Student: The target is Pcc1, a transcription factor from Euryarchaeota: MMHEAIFTFETPDTGVIVRSLLPEAETDGAGRSWGTITETSESSFEIRIRAEDLTALRAALNTWLRLVQIAEEMVQTTKKAGRTNE

The starting nanobody is: QWQLVESGGGLVQAGGSLRLSCTASGFTFSDYRTAWYRQTAGNEREWVAFILSSGFLVYAKSVKGRFTISRDNAKNTVYLQMNSLKPEDTAVYYCATEDIDSGDGEPDHWGQGTPVTVSS

Co-folded model of the target and the binder:
Amino acid sequence: MMHEAIFTFETPDTGVIVRSLLPEAETDGAGRSWGTITETSESSFEIRIRAEDLTALRAALNTWLRLVQIAEEMVQTTKKAGRTNE
Amino acid sequence: QWQLVESGGGLVQAGGSLRLSCTASGFTFSDYRTAWYRQTAGNEREWVAFILSSGFLVYAKSVKGRFTISRDNAKNTVYLQMNSLKPEDTAVYYCATEDIDSGDGEPDHWGQGTPVTVSS
Repeated sequence: MMHEAIFTFETPDTGVIVRSLLPEAETDGAGRSWGTITETSESSFEIRIRAEDLTALRAALNTWLRLVQIAEEMVQTTKKAGRTNE
Repeated sequence: QWQLVESGGGLVQAGGSLRLSCTASGFTFSDYRTAWYRQTAGNEREWVAFILSSGFLVYAKSVKGRFTISRDNAKNTVYLQMNSLKPEDTAVYYCATEDIDSGDGEPDHWGQGTPVTVSS
């Protein structure tokens, strides 16, 4: 049986996060789970996950959550670096 | 002993609101990801909302804009504020703790569940 979940994220950094994560999703198109990321507004995006069983769905969700957290951290680092007038 | 106790469920008319609480004893919520699940008769439990240990909030699309998850670390309690309730929200609601770093395992701890009935 195929399981599916759609999760909503809200952040002012939506565009940058989505662009950062799109290549990761496009290169992971084989295996026991599938995921897509879609910008739904300037401040929100969705991640849609499909998997063969609940264990695979949970593992995929955990991977996406880690990727989103890493992307968000990189965005904050870039903002701090770009605040200096040089 | 590690325990999770849910409360706040009940009968409510469509369009109403309920606030569910999940209080932990024997461990500290801030060290774990906490999730609310729900289960309707004859179906698997489904994710409703998460609060990560970092404080990041994630919602299932079906509840986004109606439900709000939050955490009060001083009370060691996680809440689910449910607004604009619909009959399809009728379910037994469970809270659970999860270790995101432990891989693809089951949640570490489950509550007993609190039933919510939304009448039309």

How does it sit?

Tutor: All structures and binding changes here are computed predictions, not measurements, and numbering is sequential along each chain. The nanobody's Tyr59 and Lys61 pair backbones with a target strand at Thr8 and Ile6. Its Trp47, Phe50, Phe56 and Val58 cover a hydrophobic patch that includes target Phe7, Phe9, Leu61, Leu65 and Val68. Its Arg33 and Tyr37 hydrogen-bond to a target helix at Asn62 and Arg58.

Student: Is binding lost on mutating the nanobody's leucine 52 to tyrosine, glycine 105 to aspartate and glutamate 106 to glycine?

Tutor: Yes, predicted binding declines. Leu52 in CDR2 grazes target Leu65, and both CDR3 residues graze target Arg58. The mutant cannot be placed reliably, leaving the cause open.

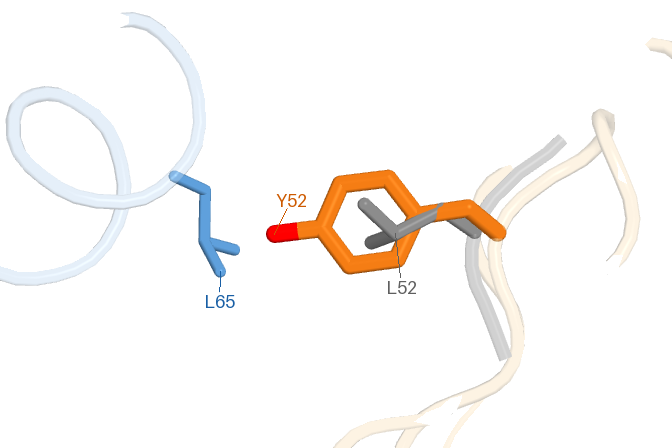
Leucine 52 to tyrosine is overlaid near target Leu65, with the old side chain gray, the new orange and the target blue. In every panel, a dashed line is a polar contact in that particular model; the text goes by what most predictions agree on, which may be fewer bonds.

Student: Is tyrosine 59 to phenylalanine with glutamate 98 to arginine favourable or unfavourable?

Tutor: Unfavourable in the prediction, with no dependable pose. Phenylalanine could keep the backbone bond to target Thr8, and Glu98 has no stable contact to lose, so the contacts don't explain it.

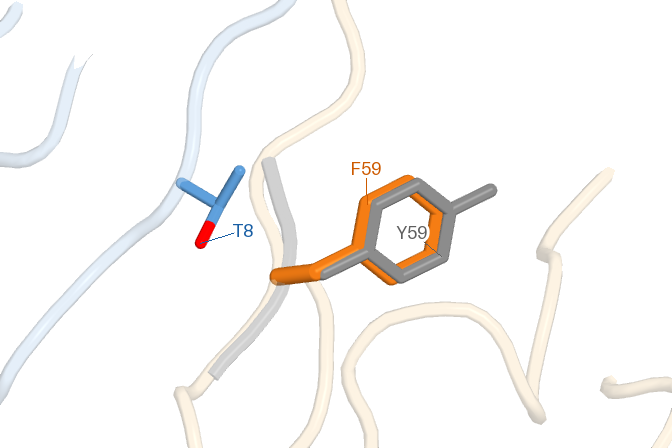
Tyrosine 59 to phenylalanine is overlaid beside target Thr8.

Student: If valine 58 to phenylalanine and isoleucine 100 to threonine were the only differences, would binding stay the same?

Tutor: No, it is expected to decrease, and the pose becomes uncertain. Val58 nestles against target Phe7, Phe9 and Leu65, where a ring may be too large. Ile100 only brushes target Asn62.

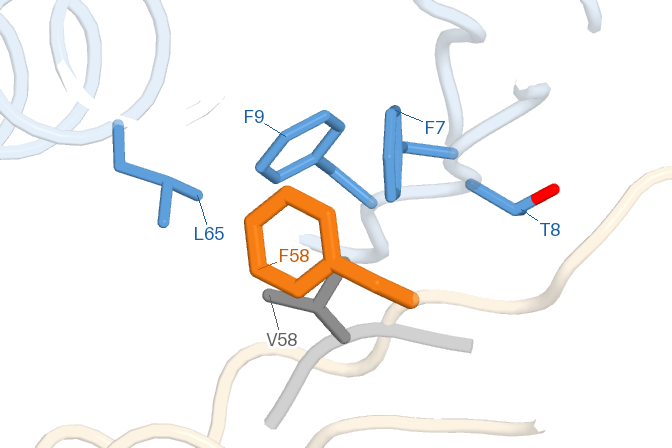
Valine 58 to phenylalanine appears among target Phe7, Phe9 and Leu65.

Student: Is arginine 33 to leucine with proline 107 to leucine worth pursuing?

Tutor: No, modelled binding is far worse, with no clear placement. Leucine cannot reproduce Arg33's hydrogen bond to target Asn62, and replacing Pro107, near target Arg58, may loosen CDR3. Neither effect is isolated.

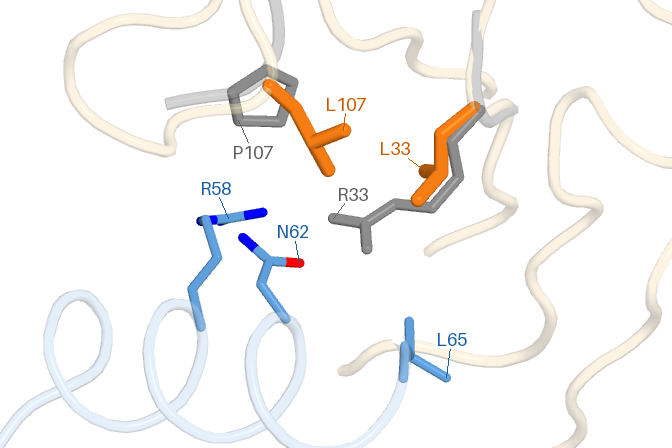
Arginine 33 and proline 107, each mutated to leucine, are overlaid near target Arg58 and Asn62.

Student: Would serine 54 to glycine with phenylalanine 56 to valine outcompete the starting design?

Tutor: Plausibly yes: predicted binding is far better, making this the current lead. Val56 keeps the ring's contacts with target Phe9 and Val68 and adds Thr11 and Glu72. Both new residues bond to that glutamate through their backbones, while binder Leu57 pairs backbones with target Glu10. Smaller residues probably let CDR2 settle closer.

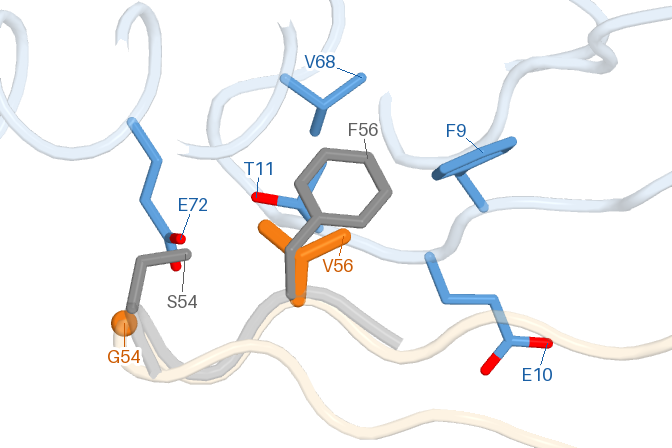
Phenylalanine 56 to valine and serine 54 to glycine are overlaid near target Phe9, Thr11, Val68 and Glu72.

Student: From that lead, is binding lost with glycine 55 to proline, tyrosine 59 to phenylalanine and glycine 105 to leucine?

Tutor: Yes, computed binding falls steeply. Pro55 touches target Pro12 and Glu72 but loses glycine's bond to the latter, perhaps because proline lacks a backbone NH. Phe59 keeps tyrosine's contacts, and Leu105 reaches target Ala59.

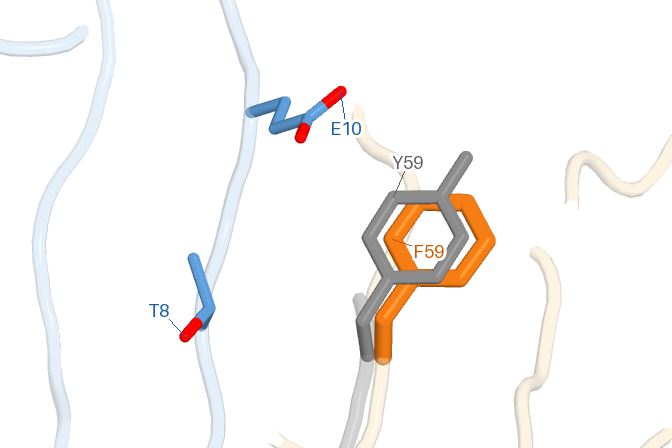
Tyrosine 59 to phenylalanine appears beside target Thr8 and Glu10.

Student: Is serine 53 to aspartate with valine 56 to lysine favourable or unfavourable?

Tutor: Strongly unfavourable, as modelled, with no settled pose. Ser53 hydrogen-bonds to target Gln69, and aspartate might be repelled by nearby Glu72. Lysine would bring charge into valine's largely hydrophobic site.

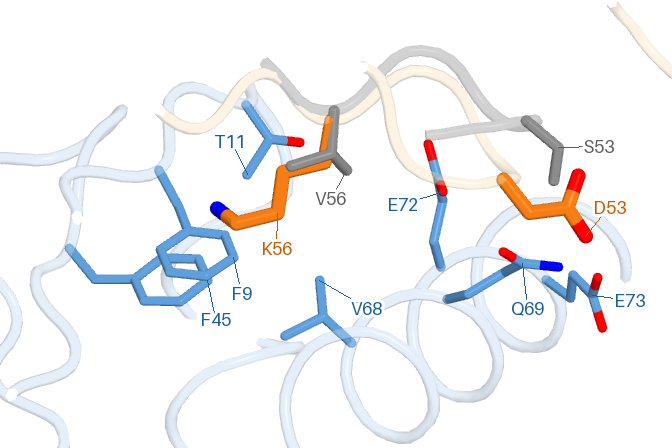
Valine 56 to lysine and serine 53 to aspartate are overlaid near target Phe9, Gln69 and Glu72.

Student: With only leucine 52 to tyrosine, valine 56 to phenylalanine and glutamate 106 to glycine, would binding stay the same?

Tutor: No, it is predicted to drop sharply. The lead's Leu52 and Val56 both rest on target Val68. Two rings may crowd it, though no trustworthy pose shows this.

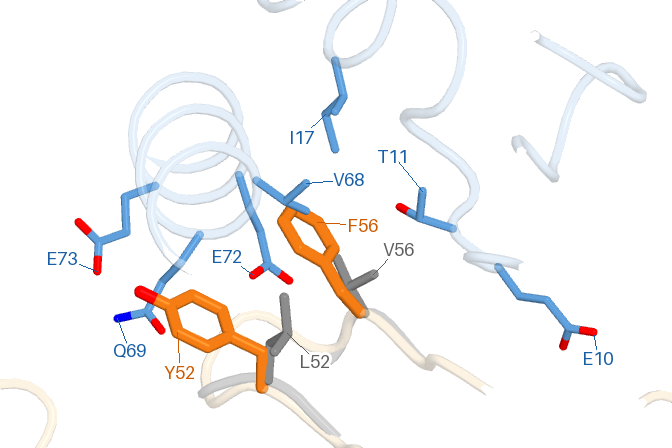
Valine 56 to phenylalanine and leucine 52 to tyrosine are overlaid near target Thr11 and Val68.

Student: Is arginine 33 to phenylalanine, with valine 56 to phenylalanine and leucine 57 to isoleucine, worth pursuing?

Tutor: No, expected binding is much weaker and the placement unresolved. The mutant removes arginine's bond to target Asn62, enlarges position 56, and adds branching near the backbone that pairs with target Glu10. Any could contribute.

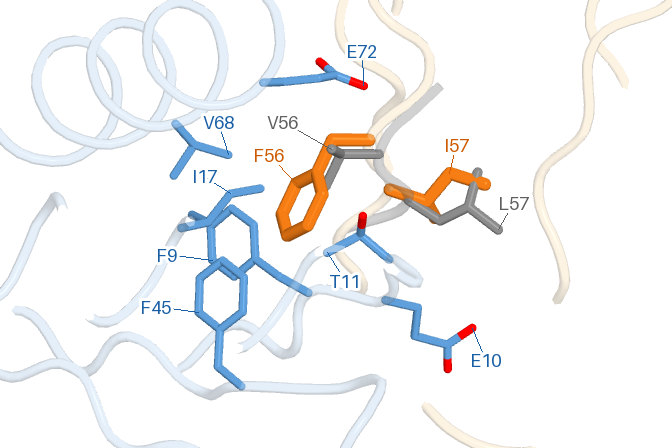
Valine 56 to phenylalanine and leucine 57 to isoleucine are overlaid near target Phe9, Glu10 and Val68.

Student: Would phenylalanine 29 to leucine with tyrosine 59 to histidine outcompete the current lead?

Tutor: Plausibly it would: predicted binding improves, and both mutations carry forward. Position 29 has no lasting target contact either way. His59 keeps the backbone bond to target Thr8 but leaves Glu10, while binder Phe50 gains contact with target Phe7. None of this clearly explains the gain.

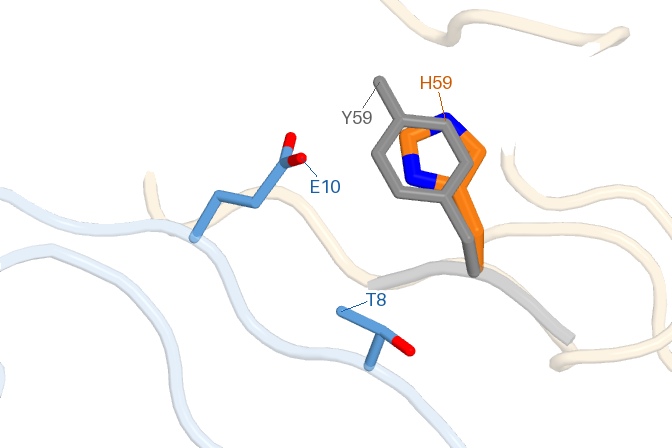
Tyrosine 59 to histidine appears beside target Thr8 and Glu10.

Student: Is binding lost with leucine 52, valine 56 and serine 102 each mutated to tyrosine?

Tutor: Yes, modelled binding declines greatly, without a convincing pose. Leu52 lies against target Val68 and Gln69, and Val56 against target Phe9, Thr11 and Glu72, so crowding is plausible. Ser102 makes no regular contact.

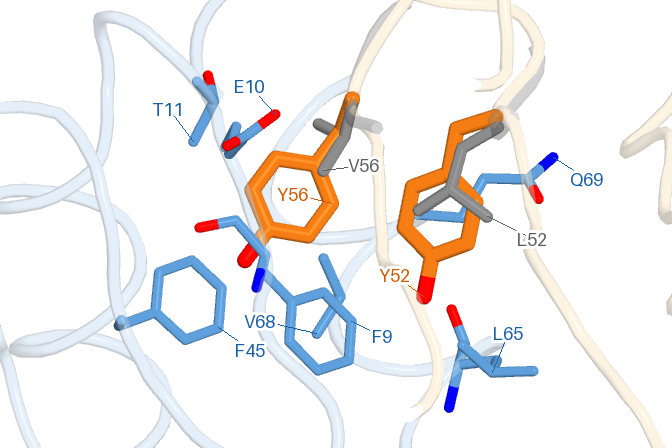
Valine 56 and leucine 52, each mutated to tyrosine, are overlaid near target Phe9, Val68 and Gln69.

Student: Is leucine 52 to glutamate with valine 58 to phenylalanine favourable or unfavourable?

Tutor: Very unfavourable in the prediction, and the pose is uncertain. Glutamate would put charge against target Val68, while phenylalanine may overfill the space beside target Phe7 and Phe9.

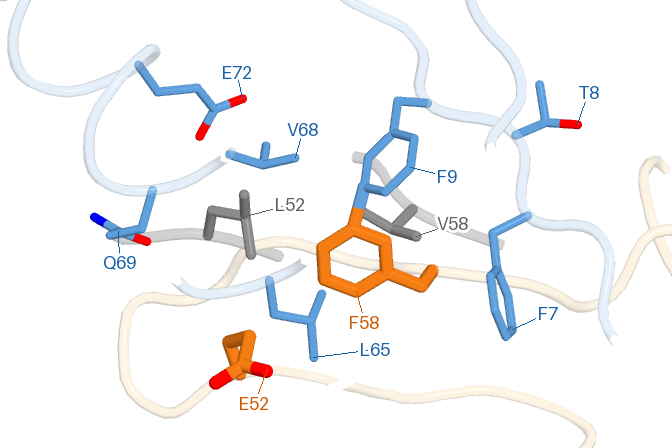
Valine 58 to phenylalanine and leucine 52 to glutamate appear near target Phe7, Phe9 and Val68.

Student: If arginine 33 to leucine, histidine 59 to tyrosine and isoleucine 100 to leucine were the only differences, would binding stay the same?

Tutor: No, it is predicted to increase, and this becomes the current lead. Leu33 gives up the bond to target Asn62 but stays against Leu65. Binder Leu100 joins it there while still touching target Gln69. Tyr59 regains target Glu10, and binder Asp101's backbone bonds to target Arg66. Hydrophobic cover of the helix may help, and Arg33's bond looks dispensable here.

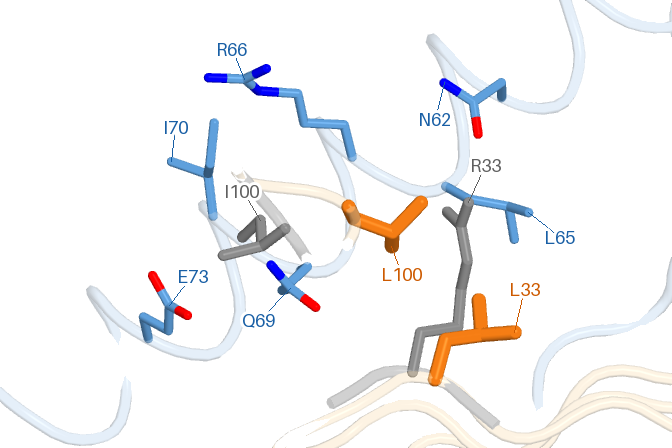
Isoleucine 100 and arginine 33, each mutated to leucine, appear near target Asn62, Leu65 and Gln69.

Student: Is glycine 55 to lysine with tyrosine 59 to isoleucine worth pursuing?

Tutor: No, computed binding is worse. Lys55 gains a backbone bond to target Glu72, but no salt bridge. Ile59 still pairs with target Thr8 but leaves Glu10. Histidine also loses that contact in an improved mutant, so this is an incomplete explanation.

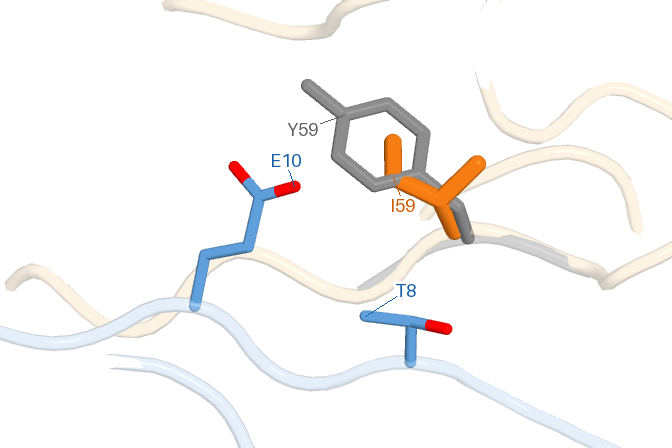
Tyrosine 59 to isoleucine appears beside target Thr8 and Glu10.

Student: Would serine 53 to glycine with glycine 54 to alanine outcompete the current lead?

Tutor: Plausibly not; they are evenly matched in the prediction, so the lead stays. Both new residues bond to target Gln69 through their backbones, and Ala54 touches target Glu72, perhaps offsetting CDR3's lost contacts with target Arg66 and Gln69.

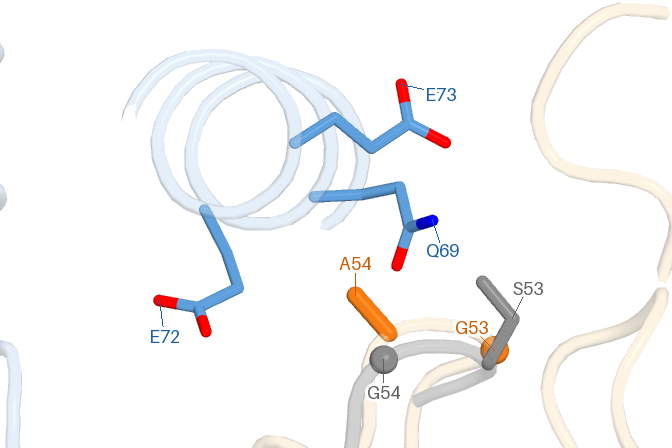
Glycine 54 to alanine and serine 53 to glycine appear near target Gln69 and Glu72.

Student: Is binding lost with valine 56 to phenylalanine and glycine 105 to tyrosine?

Tutor: Yes, predicted binding falls sharply. Phe56 trades target Phe9 for Ile17, and binder Leu52 and Leu100 lose helix contacts, although Tyr105 engages target Ala59 and Asn62. The added bulk may displace both loops.

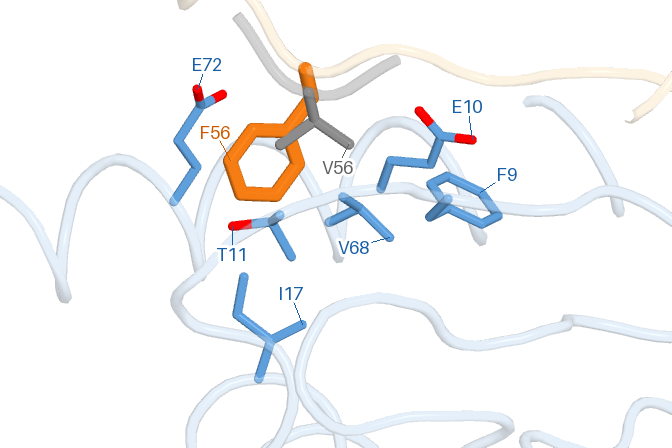
Valine 56 to phenylalanine appears among target Phe9, Thr11, Ile17 and Val68.

Student: Is valine 58 to tyrosine with tyrosine 59 to arginine favourable or unfavourable?

Tutor: Strongly unfavourable, as computed. Tyr58 still touches target Phe7 and Phe9. Arg59 gains a salt bridge to target Glu10 but loses the backbone pairing with Thr8, and binder Trp47 leaves target Leu57 and Arg58. The salt bridge apparently cannot compensate for a disturbed fit.

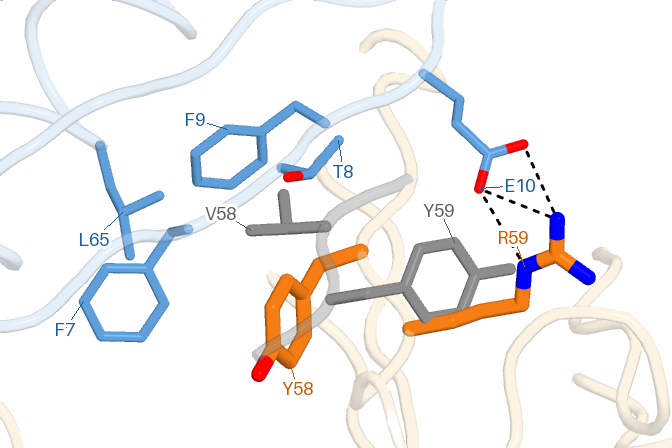
Valine 58 to tyrosine and tyrosine 59 to arginine appear along target Phe7, Thr8, Phe9 and Glu10.

Student: Which design is best overall?

Tutor: The one carrying Leu29, Leu33, Gly54, Val56 and Leu100, with tyrosine restored at 59. It has a confidently modelled interface and is predicted to bind far better than the start: QWQLVESGGGLVQAGGSLRLSCTASGFTLSDYLTAWYRQTAGNEREWVAFILSGGVLVYAKSVKGRFTISRDNAKNTVYLQMNSLKPEDTAVYYCATEDLDSGDGEPDHWGQGTPVTVSS

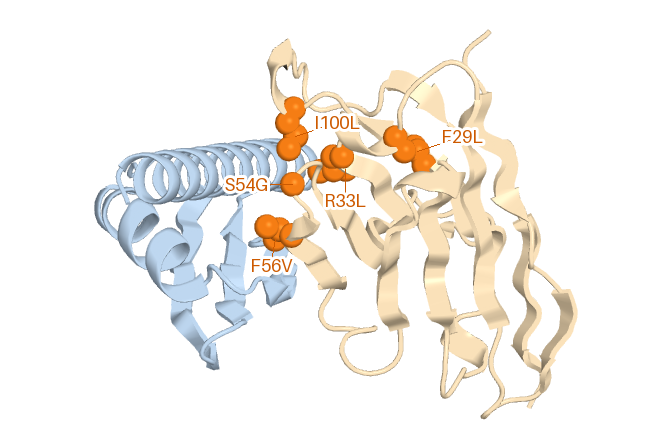
The final complex shows the target pale blue, the binder pale orange and the changed side chains as orange spheres.

Student: What does this target want from a binder?

Tutor: The predictions favour backbone pairing from binder positions 57, 59 and 61 to target Glu10, Thr8 and Ile6, with tyrosine or histidine at 59. Alongside, binder Trp47 and Phe50 cover the hydrophobic patch, compact valines at 56 and 58 meet target Phe9, and leucines at 33, 52 and 100 cover the helix around target Leu65 and Val68. Small residues at binder positions 53 to 55 suit the approach to target Gln69 and Glu72.

They disfavour aromatic rings at binder positions 52, 56 and 58, charge at 52, 53 or 56, and proline at 55. Every mutant combines mutations, so these individual preferences remain inferences.